Target, MSMEG_0570 family nitrogen starvation response protein: MPEVNVTIEWPDKQKDSIYSPSTVLLQYIKSGDSLSIQDFDERISQALQLASQRVYERYGFECTSAMGELARLKARMASINDKNQLIKIL
Starting nanobody, numbered sequentially along the chain: EVQLVESGGGQVETGGSLRLSCQASGSVSSILATAWFRQRPGKEREFVATIVLINGRITYGSSVKGRFTISRDNAKSTVYLQMNSLKPEDTAVYYCYAWTPLSESWGQGTQVTVSS

In silico complex, binder last:
Amino acid sequence: MPEVNVTIEWPDKQKDSIYSPSTVLLQYIKSGDSLSIQDFDERISQALQLASQRVYERYGFECTSAMGELARLKARMASINDKNQLIKIL
Amino acid sequence: EVQLVESGGGQVETGGSLRLSCQASGSVSSILATAWFRQRPGKEREFVATIVLINGRITYGSSVKGRFTISRDNAKSTVYLQMNSLKPEDTAVYYCYAWTPLSESWGQGTQVTVSS
């Protein structure tokens, strides 16, 4: 499966790279987007859960990379109280 | 449900070291990631470090990279934060955090004070 990495910029200007085992991620976030934390959270949750489900449907095992990436992003967002702050998709 | 208890906070001089511990109890097998956050006086809570338990991936906040190390002991259901080369700006309440697909949990925090 073609894997992808998408670079983002957190509201504090820290850059991060989001890994997905599937190009499904590109259906949810696109280079040039600016997304609120709330919107990003919803999109990345759907994208990575779907990527994990597609790996399971094709190969018969759960994709720990997709669920691990979701867990990482959820933890990173946990300190951001103002959900209207913006993440830039680079 | 997951409960988290931090320990190891205290007062230390600039340049010193401390090791924080976070012991998890309850539904610990459901935890996919743990993290440390801190809240400096008058500031919002900020990200310090995370470890993704299912694959071992570690990420640090830029202000602590190279000085702090997150690690785990699965047998004790414990995550550690080794803090070296401490500076007065590291003075904060440090919080442990755990995420599962169904919930998130926070500890009550432990105070770290770095004197000049």

Every structure and every effect on binding described here was computed, and none of it was measured in a laboratory.

### Mutant 1: tryptophan in place of Arg57

The starting nanobody was the first baseline. Its Arg57, in CDR2, formed a salt bridge with the target's Glu69 and packed against the target's Arg72, even though those two arginines carry like charges. The change put a large, neutral aromatic ring there.

With tryptophan in place of Arg57, the baseline was predicted to remain the better binder of the target, by a plain margin. Trp57 still lay against Glu69, but the salt bridge was gone and so was the packing on Arg72. A neutral ring cannot replace a charge pair with glutamate, which probably accounts for much of the loss. Arg57 stayed.

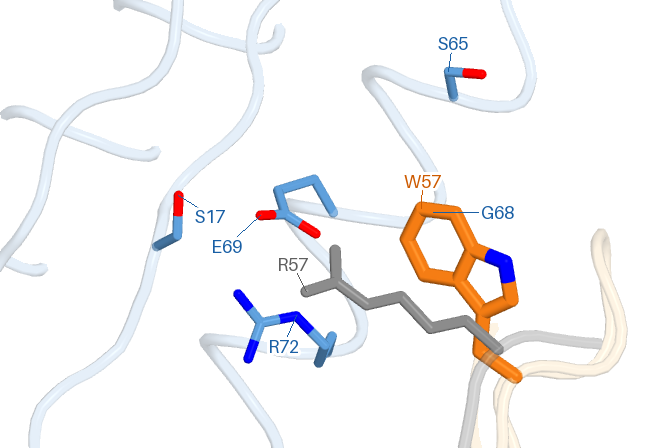
Close-up of tryptophan in place of Arg57, with the old side chain in gray, the new one in orange and the target's Ser17, Ser65, Gly68, Glu69 and Arg72 in blue. Here and below, any dashes link polar atoms that lie close in one sampled model; the text counts only contacts that most of the models share.

### Mutant 2: serine in place of Thr59

Thr59 sits near the end of CDR2, and in the baseline it made only marginal contact with the target's Arg72. Serine keeps the hydroxyl group and drops a methyl.

Predicted binding strength for the serine mutant seemed level with that of the baseline. Ser59 had no lasting contact with the target. The old contact was so slight that losing it probably mattered little. The baseline kept Thr59.

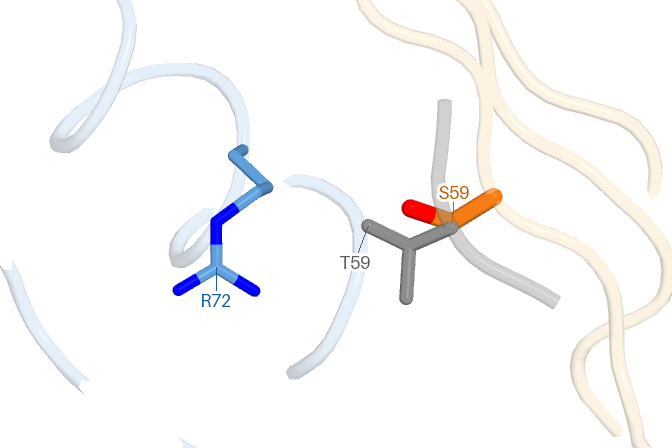
Close-up of serine in place of Thr59, with the target's Arg72.

### Mutant 3: glycine in place of Ala35

Ala35, in CDR1, came only just within reach of the target's Ala75. The change removed its single methyl group.

With glycine at position 35, the mutant was expected to rank far below the baseline as a binder. The model could not place the mutant reliably on the target, so there were no new contacts to interpret. The slight contact with Ala75 does not explain so large a drop. Glycine makes a backbone more flexible, and that may have disturbed the loop. Ala35 was retained.

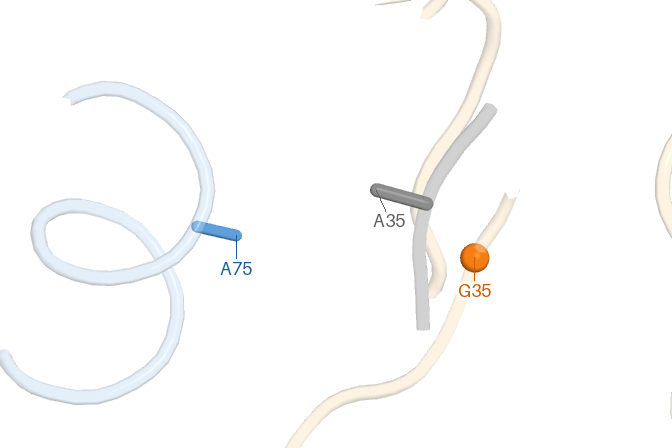
Close-up of glycine in place of Ala35, with the target's Ala75.

### Mutant 4: tyrosine in place of Arg57

This mutant returned to Arg57, with its salt bridge to the target's Glu69 and its packing on the target's Arg72. Tyrosine is also aromatic, but smaller than tryptophan and with a hydroxyl group.

The model suggested that tyrosine in place of Arg57 left affinity for the target plainly lower than before. Tyr57 still packed on Arg72, but it had no salt bridge with Glu69. Elsewhere, the binder's framework residue Phe47 lost its packing on the target's Arg76. As with tryptophan, the missing positive charge is a likely reason, though the change at Phe47 may have added to it. The baseline was unchanged.

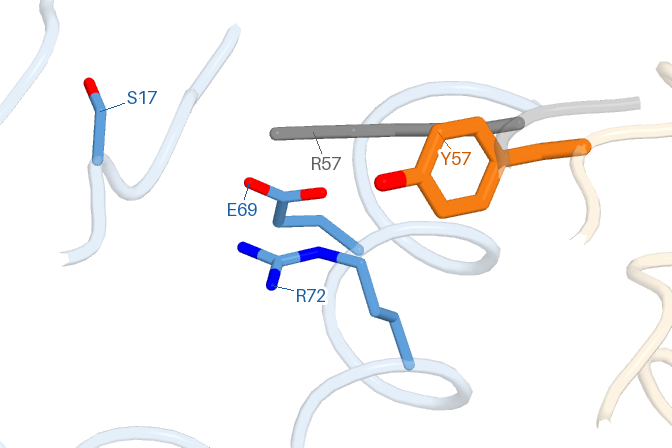
Close-up of tyrosine in place of Arg57, with the target's Ser17, Glu69 and Arg72.

### Mutant 5: glycine in place of Thr50

Thr50 opens the CDR2 region, and its only link to the target was a faint touch on Ala75. Glycine took away the whole side chain.

With glycine in place of Thr50, the baseline was predicted to be the better binder by a wide margin. No trustworthy placement of the mutant emerged. One weak contact cannot account for this, so the cause may lie within the nanobody, where glycine would loosen the backbone. Thr50 stayed in the baseline.

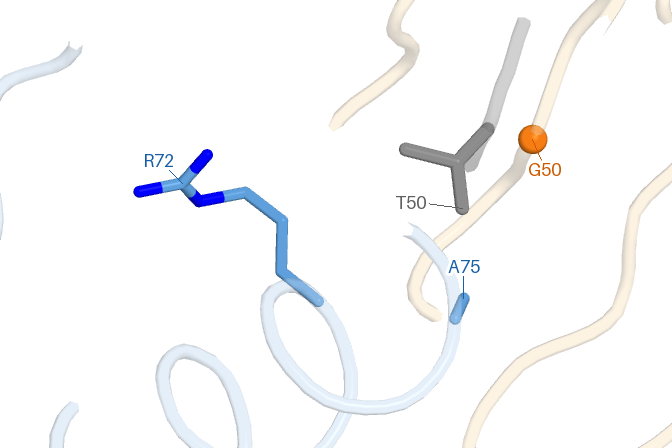
Close-up of glycine in place of Thr50, with the target's Arg72 and Ala75.

### Mutant 6: valine in place of Ala33

Ala33, in CDR1, packed on the target's Ala71. Valine is also hydrophobic but somewhat larger.

Predicted binding strength for the valine mutant seemed higher than for the baseline, by a plain margin. Val33 kept the contact with Ala71 and added one with the target's Ala75. The extra hydrophobic surface probably helped by covering more of this alanine-rich stretch of helix. Val33 was carried forward into the new baseline.

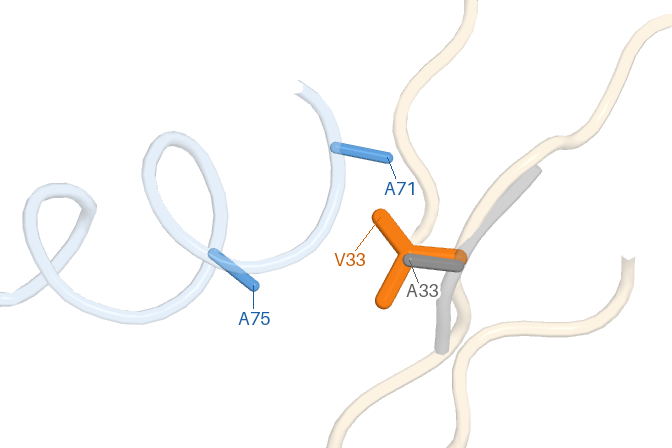
Close-up of valine in place of Ala33, with the target's Ala71 and Ala75.

### Mutant 7: leucine in place of Trp99

Trp99, in CDR3, packed on three helical residues of the target: Leu70, Ala71 and Lys74. Leucine is hydrophobic too, but much smaller and not aromatic.

With leucine in place of Trp99, the mutant was expected to rank alongside the baseline as a binder. Leu99 packed on Ala71 alone. Around it, the binder's Leu32 exchanged Met67 for Ala71, Arg45 gained packing on Ser79, Phe37 lost Ala78 and Ile54 lost Met67. The remaining hydrophobic contact and these small exchanges may have offset the loss of the large ring. The baseline kept Trp99.

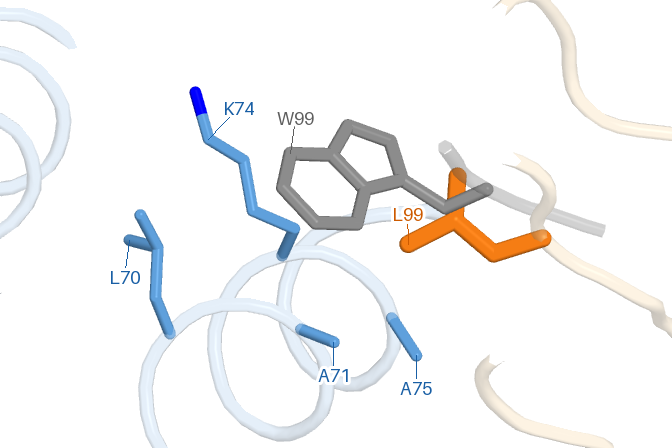
Close-up of leucine in place of Trp99, with the target's Leu70, Ala71, Lys74 and Ala75.

### Mutant 8: arginine in place of Ile54

Ile54, in CDR2, packed on the target's Thr64, Met67 and Gly68. The change replaced a greasy side chain with a long, positively charged one.

The model suggested that arginine in place of Ile54 left affinity for the target plainly higher than before. Arg54 held on to Thr64, gave up Met67 and Gly68, and formed a salt bridge with the target's Glu62. The binder's Leu32 also gained packing on Ala71. Pairing a positive charge with Glu62 is the likeliest source of the gain. Arg54 joined Val33 in the new baseline.

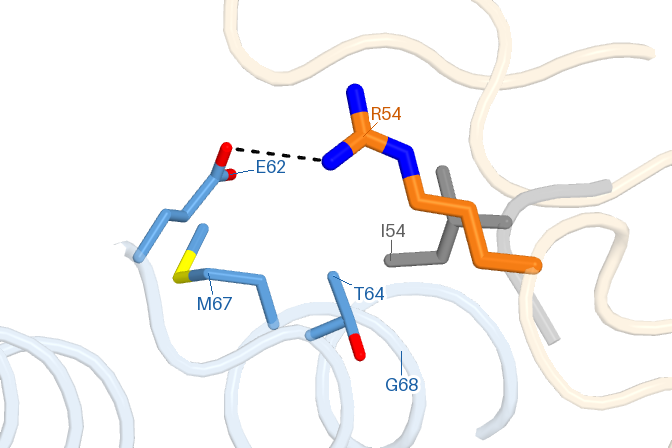
Close-up of arginine in place of Ile54, with the target's Glu62, Thr64, Met67 and Gly68.

### Mutant 9: alanine in place of Val33

This change restored the original alanine at position 33 while keeping Arg54. In the baseline, Val33 packed on the target's Ala71 and Ala75.

With alanine in place of Val33, the baseline was predicted to be matched as a binder of the target. Ala33 kept Ala71 and lost Ala75, and the binder's Leu32 lost its packing on Ala71. Despite the thinner contacts, valine's earlier advantage did not reappear, so its worth may depend on what surrounds it. Val33 remained in the baseline.

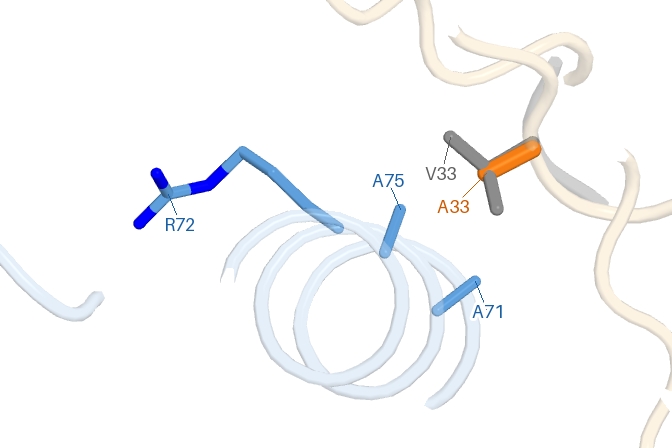
Close-up of alanine in place of Val33, with the target's Ala71, Arg72 and Ala75.

### Mutant 10: tryptophan in place of Val52

Val52, in CDR2, packed on the target's Gly68 and Arg72. Tryptophan is also hydrophobic but far bulkier.

Predicted binding strength for the tryptophan mutant seemed far lower than for the baseline. The modelled complex gave no dependable arrangement from which to read contacts. The side chain was probably too big for a spot where valine lay close to the target. Val52 was kept.

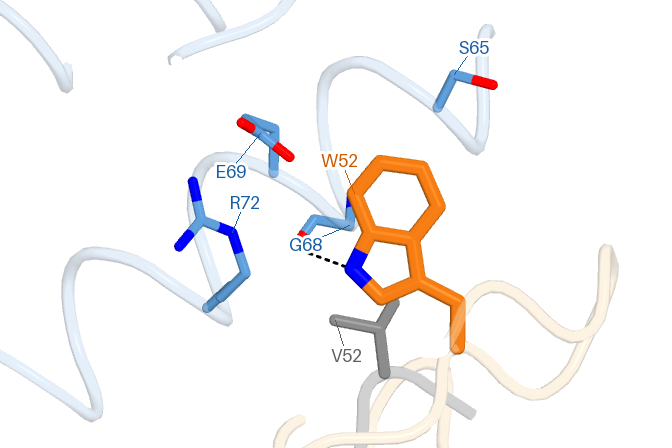
Close-up of tryptophan in place of Val52, with the target's Ser65, Gly68, Glu69 and Arg72.

### Mutant 11: valine in place of Leu32

Leu32, in CDR1, packed on the target's Ala71. Valine is slightly shorter and equally hydrophobic.

With valine in place of Leu32, the mutant was expected to rank alongside the baseline as a binder. Val32 packed on both Met67 and Ala71, while the binder's Val33 lost Ala75 and its Trp99 lost Leu70. Valine kept the hydrophobic character of the position, which may be why the gains and losses roughly cancelled. The baseline kept Leu32.

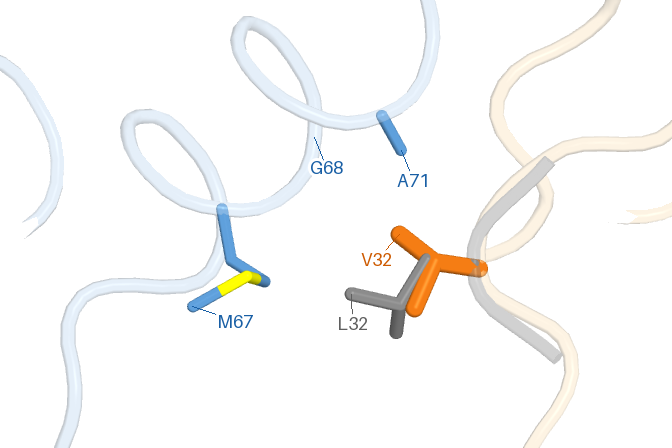
Close-up of valine in place of Leu32, with the target's Met67, Gly68 and Ala71.

### Mutant 12: isoleucine in place of Val33

Val33 packed on the target's Ala71 and Ala75. Isoleucine has the same branched, hydrophobic character with one more carbon.

The model suggested that isoleucine in place of Val33 left affinity for the target far lower than before. The mutant had no well-defined placement on the target. Since alanine and valine had both been tolerated, the added size is a plausible culprit, although the drop was steep for a single carbon. Val33 stayed.

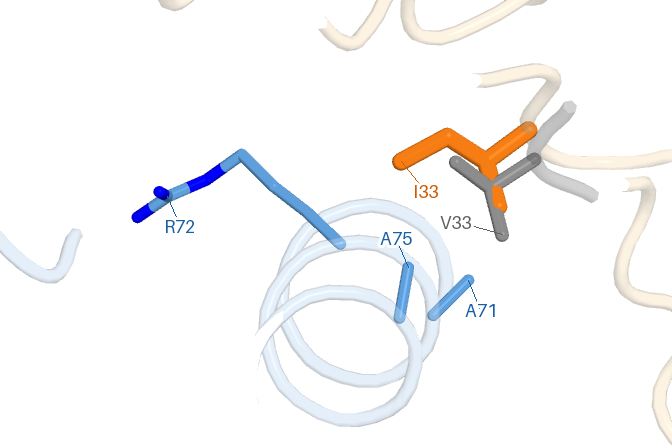
Close-up of isoleucine in place of Val33, with the target's Ala71, Arg72 and Ala75.

### Mutant 13: glycine in place of Leu32

This mutant went back to Leu32 and its packing on the target's Ala71, this time removing the side chain altogether.

With glycine in place of Leu32, the baseline was predicted to be the better binder by a wide margin. Gly32 did no more than graze Ala71. Where valine had kept a hydrophobic side chain against the target, glycine offered none, and that is probably why it fared so much worse. Leu32 was retained.

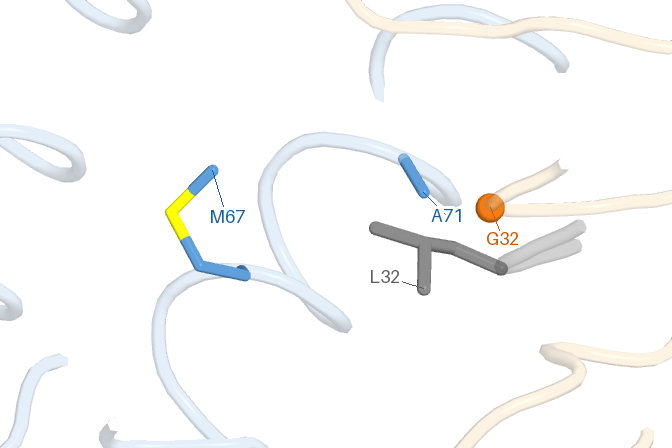
Close-up of glycine in place of Leu32, with the target's Met67 and Ala71.

### Mutant 14: leucine in place of Tyr97

Tyr97, in CDR3, packed on the target's Ala75 and Ala78. Leucine removed both the aromatic ring and the hydroxyl group but left a sizeable hydrophobic side chain.

Predicted binding strength for the leucine mutant seemed far lower than for the baseline. The model reached no firm placement for it, and the earlier contacts do not show why leucine should have done so badly. Tyr97 stayed in the baseline.

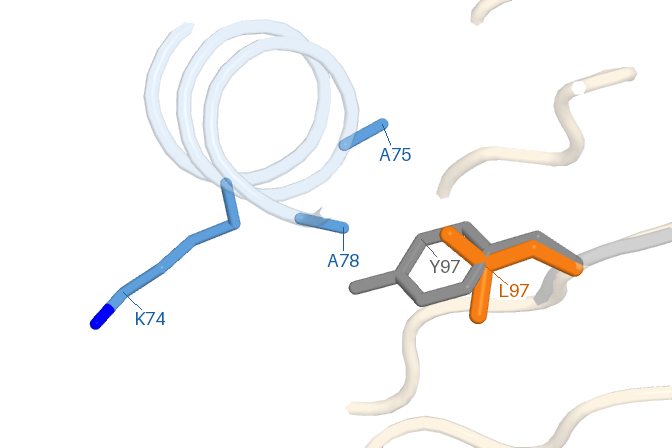
Close-up of leucine in place of Tyr97, with the mutant laid onto the earlier design's pose and the target's Lys74, Ala75 and Ala78 shown.

### Mutant 15: aspartate in place of Arg57

In this baseline, Arg57 formed its salt bridge with the target's Glu69, packed on Arg72 and used its side chain to hydrogen-bond to the backbone of the target's Ser17. Aspartate reversed the charge.

With aspartate in place of Arg57, the mutant was expected to rank alongside the baseline as a binder. The nanobody shifted on the target, and Asp57 had no steady contact there. The binder's Phe47 traded Arg76 for Ala78 and Ser79, and its backbone hydrogen-bonded to the target's Asn81. Phe37 lost Ser79, and Val52 lost Gly68. Aspartate would be repelled by Glu69, which may have favored the shift, and the new contacts may have made up for those lost. The baseline kept Arg57.

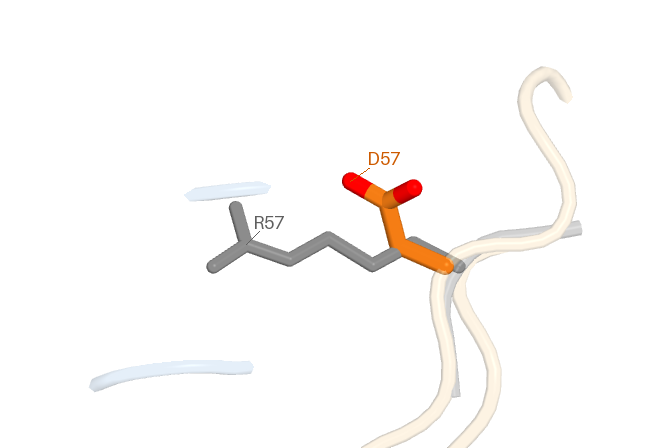
Close-up of aspartate in place of Arg57, with the old binder laid onto the new pose and no target residue near enough to be drawn.

### Mutant 16: methionine in place of Ala35

Ala35 still had only a marginal contact with the target's Ala75. Methionine is much longer and more flexible.

The model suggested that methionine in place of Ala35 left affinity for the target far lower than before. Again the mutant could not be positioned with any certainty. Methionine's bulk may have been hard to accommodate at a position that had also failed without its methyl group. Ala35 remained.

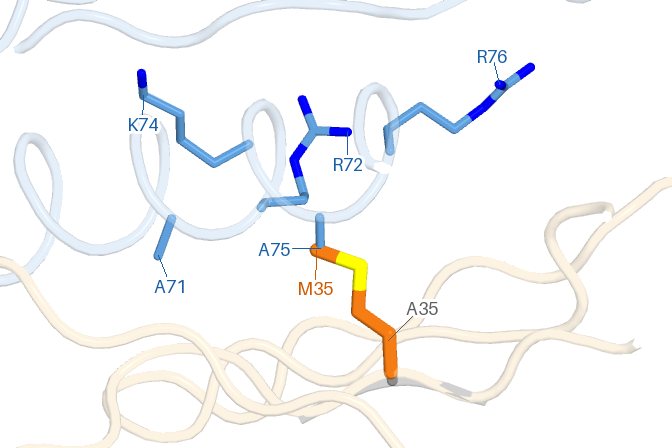
Close-up of methionine in place of Ala35, with the mutant laid onto the earlier design's pose and the target's Ala71, Arg72, Lys74, Ala75 and Arg76 shown.

### Mutant 17: isoleucine in place of Trp99

Trp99 packed on the target's Leu70, Ala71 and Lys74. Isoleucine, like the leucine tried earlier, is hydrophobic and smaller, but it branches closer to the backbone.

With isoleucine in place of Trp99, the baseline was predicted to be the better binder by a wide margin. No reliable placement was found. Hydrophobicity alone evidently did not decide the outcome here. The different branching may have mattered, but the baseline had also gained Arg54 since leucine was tried, so the two results are not a clean comparison. Trp99 was kept.

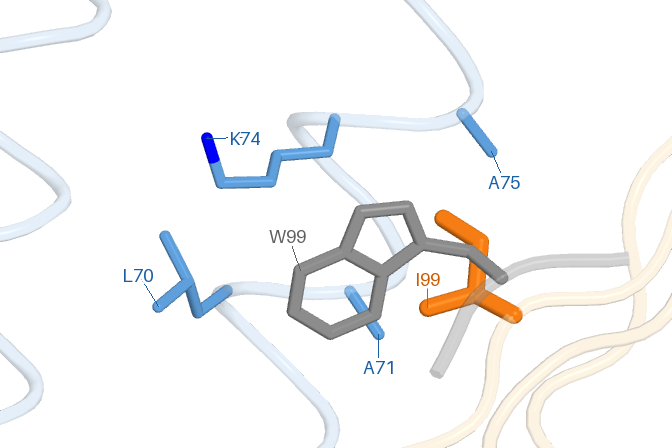
Close-up of isoleucine in place of Trp99, with the target's Leu70, Ala71, Lys74 and Ala75.

### Mutant 18: serine in place of Tyr97

Tyr97 packed on the target's Ala75 and Ala78. Serine is small and polar, with no ring to lay against them.

Predicted binding strength for the serine mutant seemed higher than for the baseline, by a plain margin. Ser97 itself had no steady contact with the target. Around it, the binder's Leu32 gained Gly68, Val33 exchanged Ala75 for Arg72, and Glu44 hydrogen-bonded to the target's Asn81, while Val52 lost Gly68 and Trp99 lost Leu70. The benefit was probably indirect, with a smaller side chain letting its neighbors settle differently. Ser97 was carried forward with Val33 and Arg54.

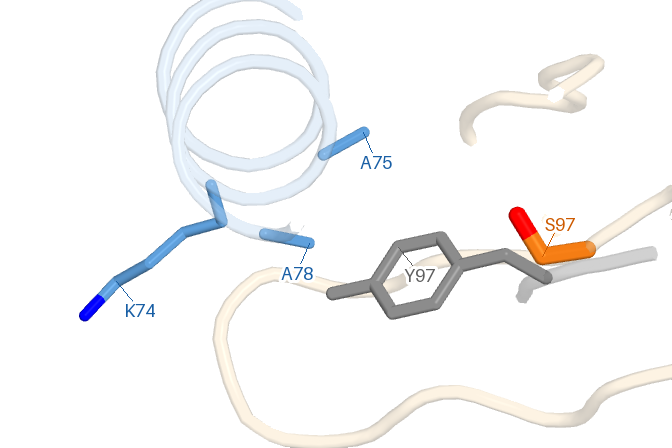
Close-up of serine in place of Tyr97, with the target's Lys74, Ala75 and Ala78.

### Mutant 19: asparagine in place of Val33

Val33 now packed on the target's Ala71 and Arg72. Asparagine is close to valine in size but polar.

With asparagine in place of Val33, the mutant was expected to rank far below the baseline as a binder. The model gave no settled position for it. A polar side chain probably suited this hydrophobic contact poorly. Val33 stayed.

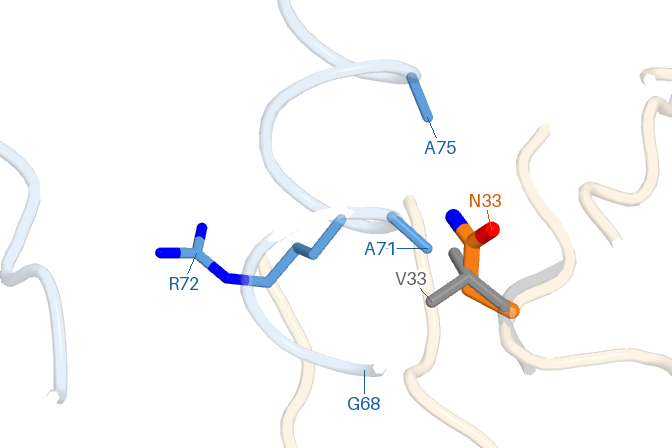
Close-up of asparagine in place of Val33, with the mutant laid onto the earlier design's pose and the target's Gly68, Ala71, Arg72 and Ala75 shown.

### The final design

The best design overall carried three changes from the start: Val33, Arg54 and Ser97. It was predicted to bind far better than the starting nanobody, and its modelled interface was confident. In that model, Arg54 packed on and hydrogen-bonded to the target's Thr64, without the earlier salt bridge to Glu62. Arg57 bridged both Asp16 and Glu69.

Final design: EVQLVESGGGQVETGGSLRLSCQASGSVSSILVTAWFRQRPGKEREFVATIVLRNGRITYGSSVKGRFTISRDNAKSTVYLQMNSLKPEDTAVYYCSAWTPLSESWGQGTQVTVSS

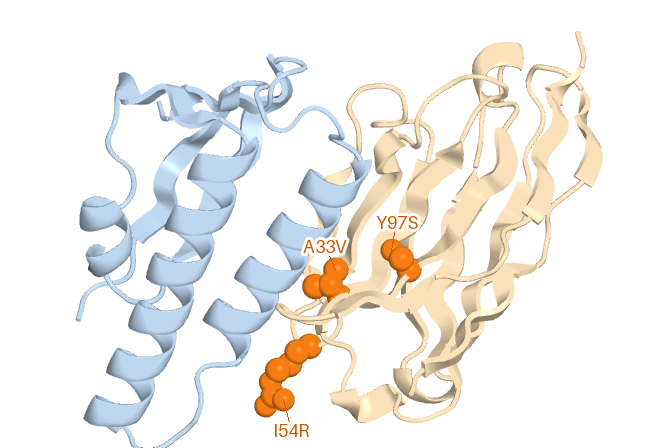
The whole final complex, with the target in pale blue, the binder in pale orange and the side chains that differ from the start as orange spheres.

### What this target wants from a binder

The predictions favor a hydrophobic CDR1 against the target's helix around Met67, Gly68, Ala71 and Arg72. Position 32 needs a real hydrophobic side chain: leucine and valine were level, and glycine failed. Position 33 favors something small and hydrophobic. Valine beat alanine in one background and only equaled it in another, while isoleucine and asparagine both did badly.

In CDR2, arginine at position 54 was favored over isoleucine, probably because of the acidic and polar residues nearby. Arginine at position 57 is the safer choice, since neutral aromatics there were worse. It is not strictly essential, because aspartate held level in a shifted pose. Position 52 favors valine over the bulk of tryptophan, and position 59 accepts threonine or serine.

In CDR3, serine was favored at position 97, tyrosine was workable and leucine was poor, so filling that spot with grease is best avoided. Tryptophan at position 99 is the safe option. Leucine matched it in an earlier background, but isoleucine did not in a later one.

Positions 35 and 50 barely met the target, yet they were sensitive. Alanine at 35 was favored over both glycine and methionine, and threonine at 50 over glycine. Few direct contacts should not be read as freedom to change a residue.